Designing a minibinder against a Bacillaceae lipoyl-binding domain-containing protein

Target sequence: MTKLELITQEWMSQEIVTSPLYGTIEEVLIGTNQRVDEWEPLFIIKNLNGTFQQITVGISGILSKLNVSKNDQITPGFVMAHIIPDK

Starting binder sequence: QKKKIIIKVKKDEDGTFKVIIYDKDGKKADVKFPVPLEDLNKPYTKSFIFDGEDVTATLFRYDDLLVVSIYFFKGDIIRHYSSLKDLEELLKQ

Backbone model:
């Protein structure tokens, strides 16, 4: 039994932020090379029924790659960003 | 600082996946994905209730990694967790 961030990341030093649903990017609240704080909202997404939700992550670090812009369509599992976590 | 959520991925005897989620209190959920490792060319998603919260798990391949994304839905906030595992190492098990 291993802790998630310790063992599953031994061969990768990034976290991957993905979409949970079908919808669109309403707002991107973070930029490439910007610091991410724990539970900081990164994206506002609009799901197919028209409701808005915020995607947050429980780590802090630097956003190393940003794959989405406002109005992009998203589907479950779509990779929106990479984060290099703090140590 | 301990994470509140622990995510494990196991390969079952039939070559499919089980994703196991624990909270800090030892509450546990098992989610089976009846998709063999070799067929992870697209995301597979399952939704369930964990400790009274709506949860979705998405399992997919990203380069040489198996990625499990876990989403906790509470109101308009989605708390995202991920677990990354070397796919080649899983195939050896």
């Amino acid at each position: 039994m291993t802790k998630l961030e310790l063992i599953t990341q031994e061969w990768m030093s990034q976290e991957i932020v993905t979409s949970p649903l079908y919808g669109t990017i309403e707002e991107v609240l973070i930029g490439t090379n910007q610091r991410v704080d724990e539970w900081e909202p990164l994206f506002i997404i609009k799901n197919l029924n028209g409701t808005f939700q915020q995607i947050t992550v429980g780590i802090s670090g630097i956003l190393s790659k940003l794959n989405v812009s406002k109005n992009d369509q998203i589907t479950p599992g779509f990779v929106m960003a990479h984060i290099i976590p703090d140590k | 600082q301990k994470k509140k959520i622990i995510i494990k991925v196991k390969k079952d005897e039939d070559g499919t996946f089980k994703v196991i989620i624990y909270d800090k209190d030892g509450k546990k959920a098992d989610v089976k994905f009846p998709v063999p490792l070799e067929d992870l060319n697209k995301p597979y998603t399952k939704s369930f209730i964990f400790d009274g919260e709506d949860v979705t798990a998405t399992l997919f391949r990203y380069d040489d990694l198996l990625v499990v994304s876990i989403y906790f839905f509470k109101g308009d906030i989605i708390r995202h967790y991920s677990s990354l595992k070397d796919l080649e190492e899983l195939l050896k098990q």

Everything said here about structures and binding comes from computational prediction, not measurement.

As for Phe73Leu/Gly75Thr/Arg79Tyr, the binder is predicted to end up binding far worse than the starting design. Originally, binder Phe73 rests on target Pro20, Gly75 grazes target Gln53, and Arg79 lies against target Trp39. The variant has no reliable placement on the target. Losing an aromatic ring against proline or a flexible loop glycine could matter, but the effects cannot be separated.

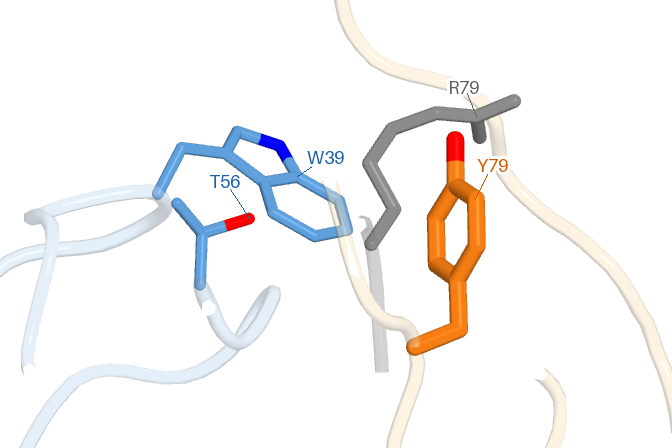
Arg79Tyr laid onto the earlier pose near target Trp39 and Thr56, with the old side chain gray, the new one orange and target residues blue. The close-ups each come from a single predicted structure, whose polar contacts are dashed; the discussion ignores those that don't recur across predictions.

If Lys3Met/Tyr71Leu is tested, it should come out far behind the running best, still the starting design. Binder Lys3 only brushes target Ile59, whereas Tyr71 covers target Thr18, Ser19 and Pro20 and hydrogen-bonds to the first two. No dependable pose emerges. Leucine has neither ring nor hydroxyl, making it the likelier cause.

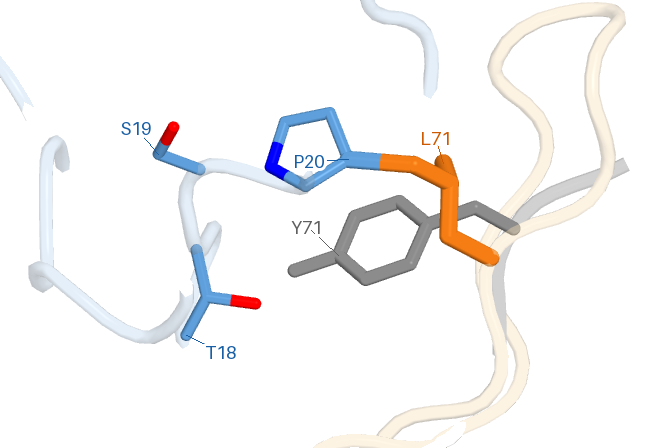
Tyr71Leu with target Thr18, Ser19 and Pro20.

Carrying Ile78Val/His80Phe, the binder is expected to bind far worse than the running best. Both positions lie on the binder strand that pairs with the target backbone at Gln54 and Thr56. Ile78 packs against target Gln53 and Ile55, while His80 contacts target Val17 and Val57 and hydrogen-bonds to Thr18. The variant's pose is uncertain, perhaps because valine fills less space or phenylalanine fits poorly beside Thr18.

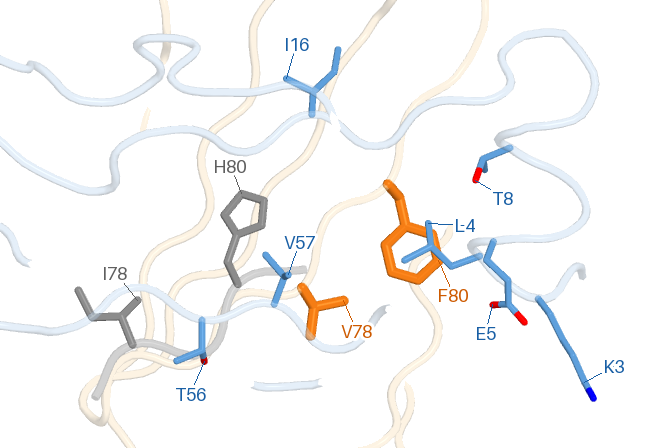
Ile78Val/His80Phe laid onto the earlier pose, near target residues including Ile16, Thr56 and Val57.

With Ser83Gly/Lys85His, predicted binding ends up about as before. Farther along that binder strand, Ser83 and Lys85 merely skim target Thr8, with Lys85 also near Trp11. Gly83 makes no lasting contact and His85 only grazes Trp11, so little is lost or gained.

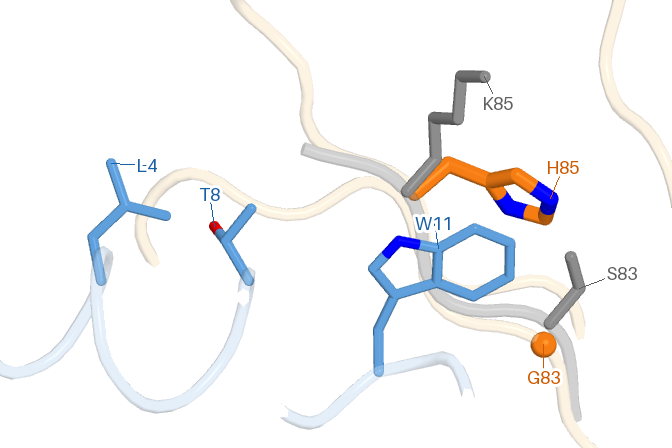
Ser83Gly/Lys85His with target Leu4, Thr8 and Trp11.

If Ser83Ala/Lys85Tyr is tested, it should come out ahead of the running best. Binder Ala83 only brushes target Gln9, but Tyr85 packs against target Leu6, where lysine made just glancing contacts nearby. Binder His80 also settles against target Thr18. A large ring on a hydrophobic side chain plausibly helps, though alanine may contribute. Both substitutions are carried forward.

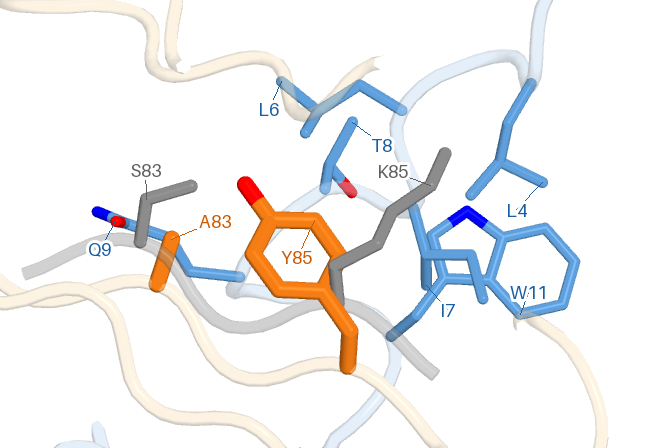
Ser83Ala/Lys85Tyr with target Leu4, Leu6, Ile7, Thr8, Gln9 and Trp11.

Carrying Gln1Phe/Leu84Phe, the binder is modelled as binding worse than the running best. Binder position 1 grazes target Glu38 either way. Phe84 keeps leucine's contacts with target Met12 and Ile16 and adds Glu15, and binder Phe73 reaches target Gln53, but His80 no longer packs against target Thr18. The bulkier ring may shift the strand.

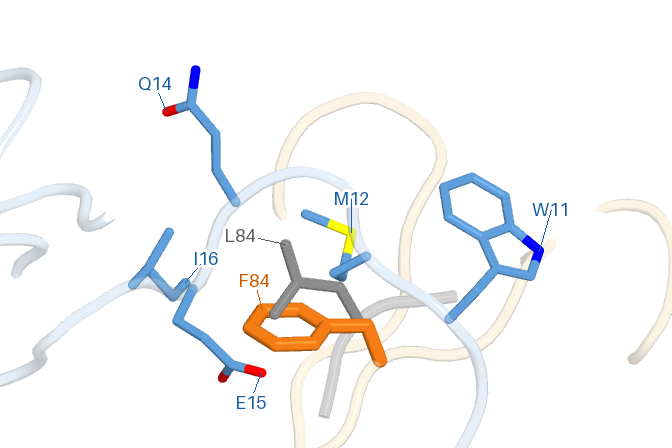
Leu84Phe with target Trp11, Met12, Gln14, Glu15 and Ile16.

As for Val9Leu/Ser69Asp/Tyr81Phe, the binder ends up far worse in predicted binding. Binder Leu9 just reaches target Leu6, Phe81 stays on target Trp39, and Asp69 keeps serine's hydrogen bond to target Thr18 while pressing closer. Binder Phe60 and Leu65 lose target Val79 and Met12 respectively, and His80 loses its bond to the Thr18 backbone. Burying a charge in this crowded spot is a plausible cause.

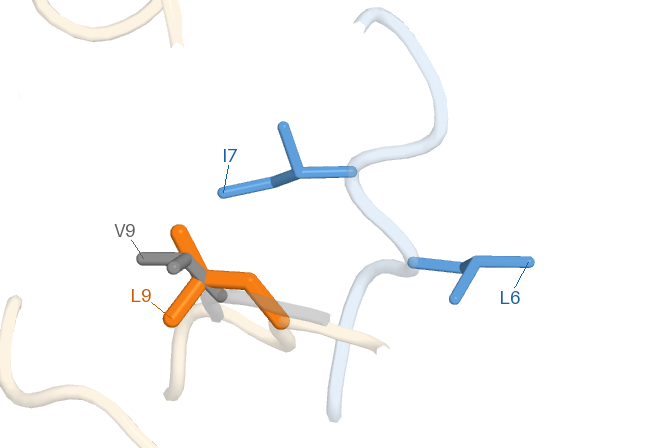
Val9Leu with target Leu6 and Ile7.

If Lys11His/Ile78Ser/His80Ile is tested, it should fall far behind the running best. Binder Lys11 has no stable target contact to lose, but serine strips away Ile78's hydrophobic bulk beside target Ile55, and isoleucine cannot make His80's side-chain bonds to target Thr18. The model finds no convincing pose, again with positions 78 and 80 changed together.

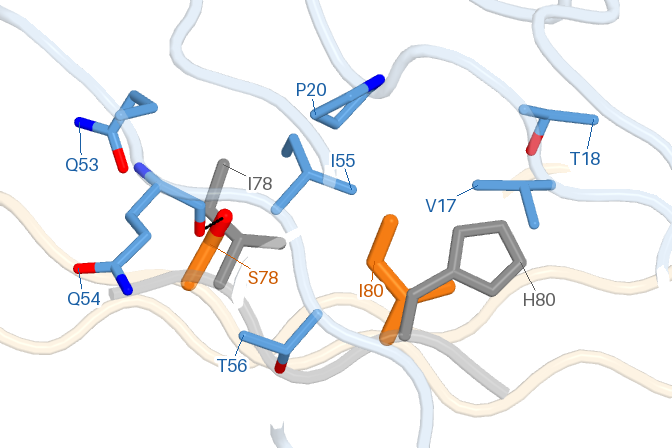
Ile78Ser/His80Ile with target residues including Thr18, Pro20, Ile55 and Thr56.

Carrying Val9Leu/Lys10Ala/His80Gln, the binder is predicted to bind better than the running best. Binder Leu9, unlike valine, packs against target Ile7 and pairs with its backbone. Ala10 contacts target Leu4, where lysine met Lys3, and binder Lys11 pairs with the backbone of target Glu5. Gln80 preserves histidine's bonds to target Thr18 and adds a backbone bond to Gly58.

The binder's first strand thus appears to capture the target's N-terminal segment, outweighing a few contacts lost elsewhere. Val9Leu made no such pairing earlier, so its effect seems to depend on context. All three substitutions are kept.

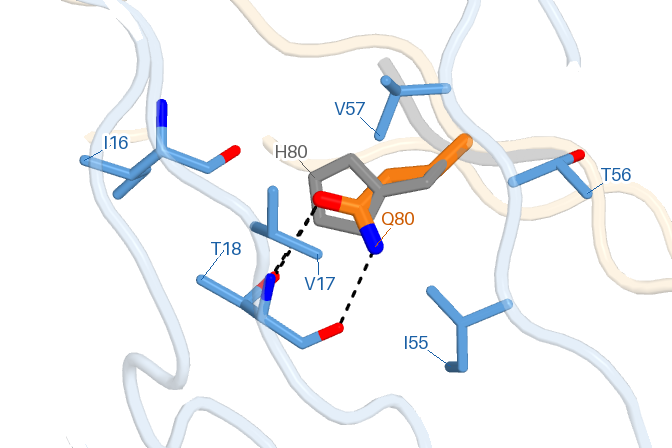
His80Gln with target Ile16, Val17, Thr18, Ile55, Thr56 and Val57.

As for Lys2Tyr/Lys8Ile/Gln80Val, the binder is expected to bind about as well as before. Binder Tyr2 packs against target Trp39, which lysine only grazed, while Ile8 loosens contact with target Leu6. Val80 retains only the backbone pairing with target Thr56. Gains elsewhere, including binder Tyr85 on target Thr8 and Gln9, may compensate, so a polar residue at 80 seems dispensable here.

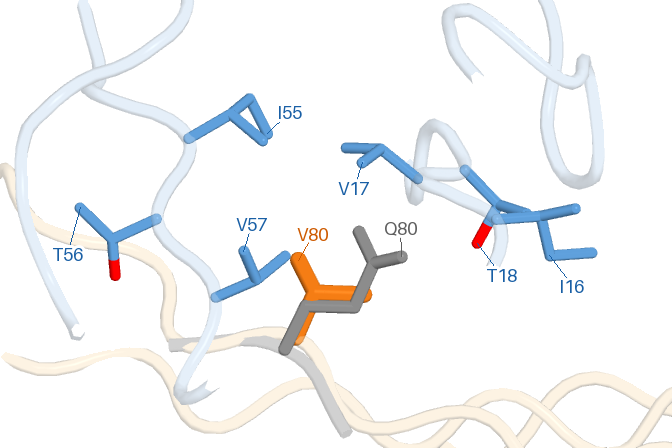
Lys2Tyr/Lys8Ile/Gln80Val, showing only Gln80Val, with target Val17, Thr18, Thr56, Val57 and their neighbors.

If Lys2Arg/Asp76Glu is tested, it should come out level with the running best. Binder Arg2 gives up a faint contact with target Trp39. Glu76 bonds to target Gln54 through the backbone, as aspartate does, so the extra length probably matters little.

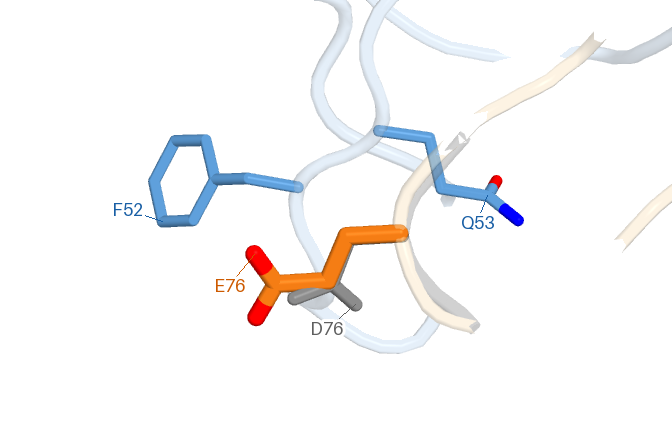
Asp76Glu with target Phe52 and Gln53.

Carrying Thr58Ile/Ser82Gln, the binder is computed to bind better than the running best. Binder Thr58 hardly reaches target Gly77, whereas Ile58 packs against Pro20, Pro76 and Gly77, a nonpolar patch suited to isoleucine. Binder Ser82 skims target Glu15 and Ile16, while the longer Gln82 lies against both and Met12, and hydrogen-bonds to the Ile16 backbone. Either could supply the gain, and both are carried forward.

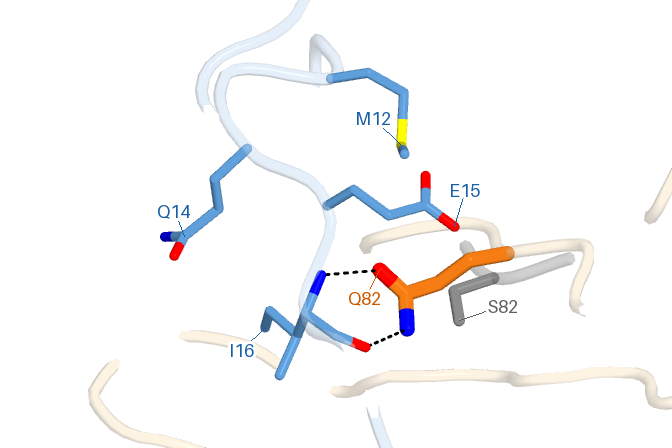
Ser82Gln with target Met12, Gln14, Glu15 and Ile16.

As for Pro43Gln/Tyr85Met, the binder ends up with weaker predicted binding. Binder Gln43 trades proline's packing on target Gly77 for a hydrogen bond to the Pro76 backbone. Tyr85 covers target Ile7, Thr8 and Gln9, but Met85 only brushes Gln9, and binder Leu9 and Phe17 also lose Ile7. The ring may help hold this segment, though removing proline could also loosen the binder's loop.

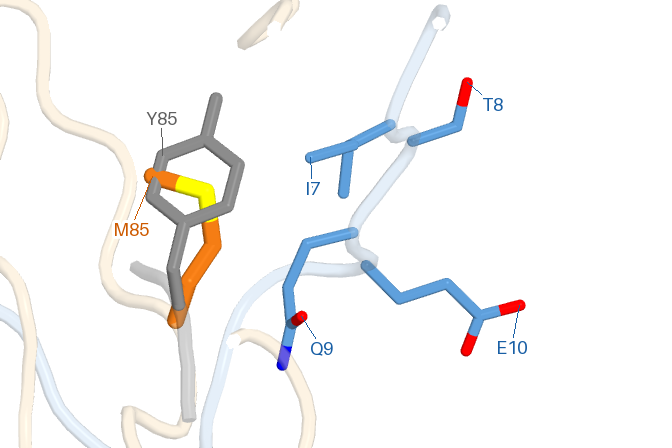
Tyr85Met with target Ile7, Thr8, Gln9 and Glu10.

If Lys2Phe/Gln80His is tested, it should come out behind the running best. Binder position 2 lies against target Trp39 with either side chain. His80 keeps glutamine's bond to target Glu15 but loses those to Ile16, Thr18 and Gly58, and binder Ile58 slips off target Pro20. Flexible glutamine may suit this site better than a rigid ring, although the earlier tolerance of valine suggests that lost bonds are not the whole explanation.

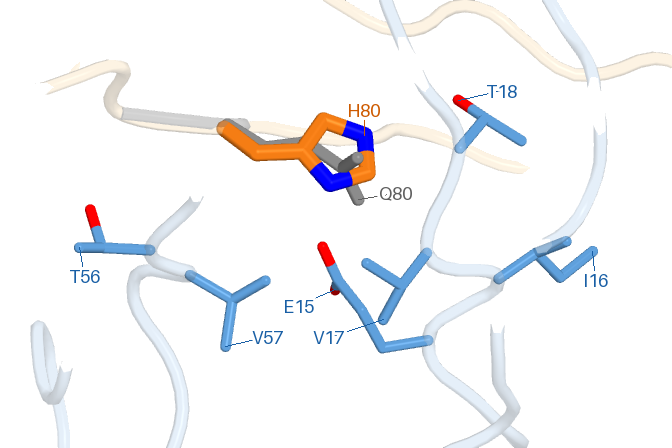
Gln80His with target Glu15, Ile16, Val17, Thr18, Thr56 and Val57.

Carrying Ile70Val/Asp76Lys, the binder is predicted to bind much like the running best. Binder position 70 makes no lasting target contact in either form. Lys76 preserves the backbone bond to target Gln54 despite the reversed charge, consistent with a side chain that contributes little.

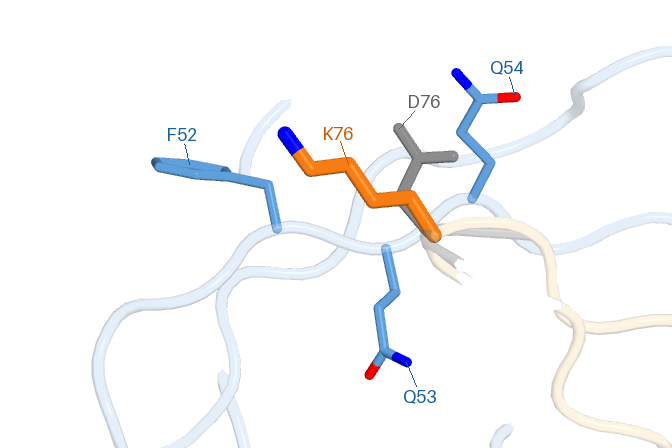
Asp76Lys with target Phe52, Gln53 and Gln54.

As for Phe17Trp/Lys18Tyr/Leu65Ala, the binder is expected to end up binding worse. Binder Trp17 and Tyr18 keep their predecessors' contacts with target Ile7 and Leu4, while Ala65 loses leucine's light touch on target Gln14 and Ile16. Despite new contacts with target Trp11, binder Leu9 and Asp12 lose Ile7 and Leu4 respectively, suggesting that the larger rings displace their neighbors.

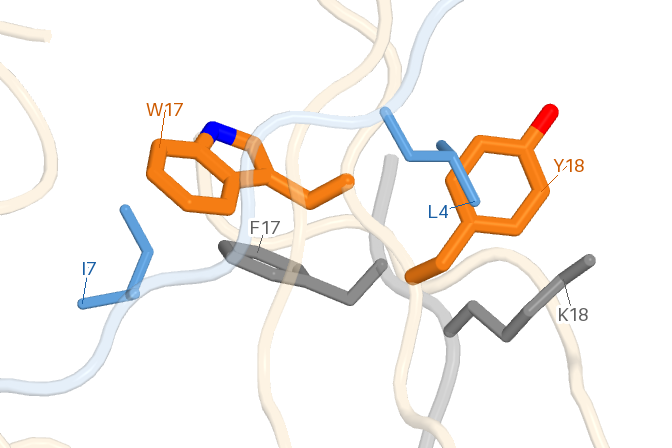
Phe17Trp/Lys18Tyr with target Leu4 and Ile7.

If Leu9Arg/Ala10Gly/Leu84Asp is tested, it should land far behind the running best. Binder Arg9 and Gly10 lose hold of target Leu4, Leu6 and Ile7, and the neighboring backbone pairing with Glu5 disappears. Binder Asp84 loses leucine's backbone bond to target Glu10 and only grazes Met12. Charges suit these hydrophobic partners poorly and glycine can destabilize a strand, so all three may contribute.

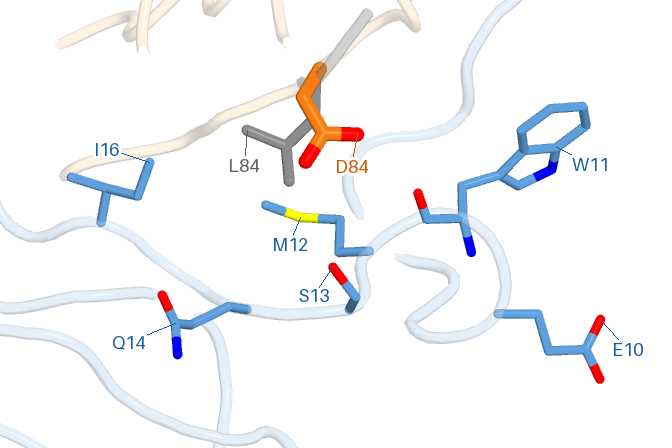
Leu84Asp with target Glu10, Trp11, Met12, Ser13, Gln14 and Ile16.

Carrying Tyr71His/Leu90Val, the binder is modelled as binding about like the running best. Binder His71 loses tyrosine's hydrogen bonds to target Thr18 but still packs against Thr18 and Pro20. Val90, in the binder's helix, stays on target Ile7. Set beside the earlier leucine design, this suggests that a flat ring matters more at 71 than the hydroxyl.

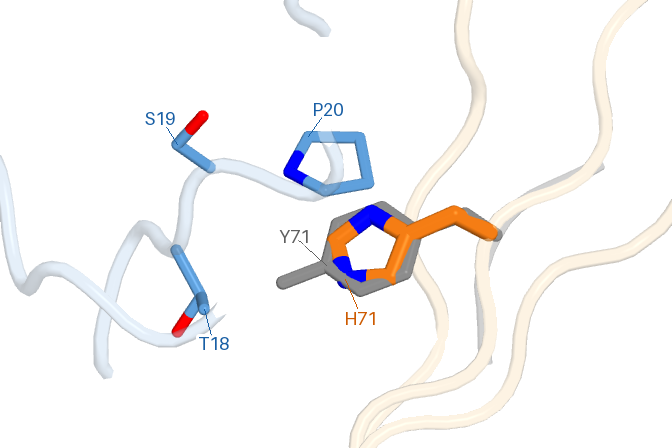
Tyr71His with target Thr18, Ser19 and Pro20.

As for Tyr62His/Asp76Lys, predicted binding ends up about the same. Binder His62 keeps contact with target Ile16 and His82, but loses Val79 and the hydrogen bond to His82. Lys76 again retains its backbone bond to target Gln54. New contacts, including binder Glu13 with target Thr2 and Lys3, may offset the losses.

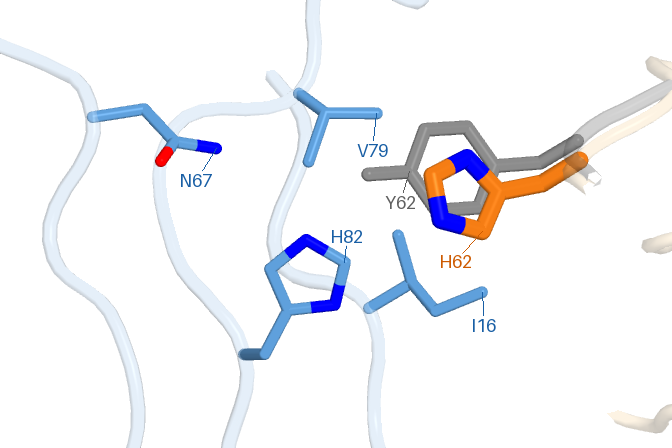
Tyr62His with target Ile16, Asn67, Val79 and His82.

The best design overall carries Val9Leu/Lys10Ala/Thr58Ile/His80Gln/Ser82Gln/Ser83Ala/Lys85Tyr. It is predicted to bind far better than the starting design, with a confidently modelled interface.

Final binder sequence: QKKKIIIKLAKDEDGTFKVIIYDKDGKKADVKFPVPLEDLNKPYTKSFIFDGEDVTAILFRYDDLLVVSIYFFKGDIIRQYQALYDLEELLKQ

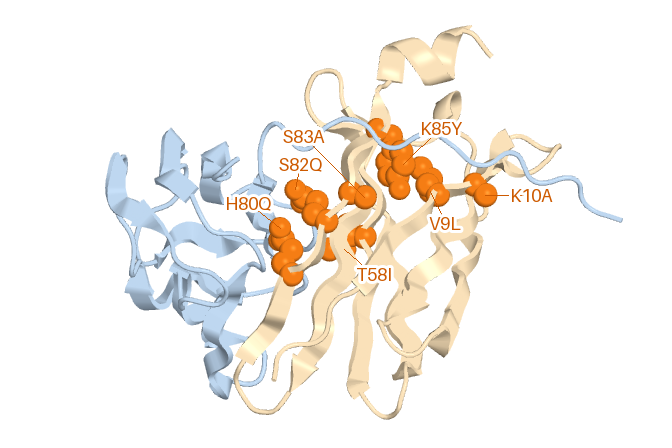
The final complex, with the target pale blue, the binder pale orange and side chains that differ from the start as orange spheres.

The predictions favor a binder that pairs backbones with the target around Gln54 to Gly58 and along its N-terminal segment. For the first pairing, they favor binder Ile78 against target Ile55 and Gln80 beside target Thr18, although valine at 80 is tolerated in one combination. For the second, they favor binder Leu9, Ala10, Phe17 and Tyr85 around target Leu4 to Gln9. In between, binder Gln82 and Leu84 suit the target's Met12 to Ile16 stretch, while Ile58 and rings at 71 and 73 cover target Pro20.

Binder position 76 accepts either charge, and histidine can stand in at 62 or 71. Since substitutions always come in groups, individual preferences remain inferences. The predictions argue against charges at binder positions 9, 69 and 84, glycine at 10, smaller side chains at 78, losing the rings at 71, 73 or 85, and added bulk at 17, 18 or 84.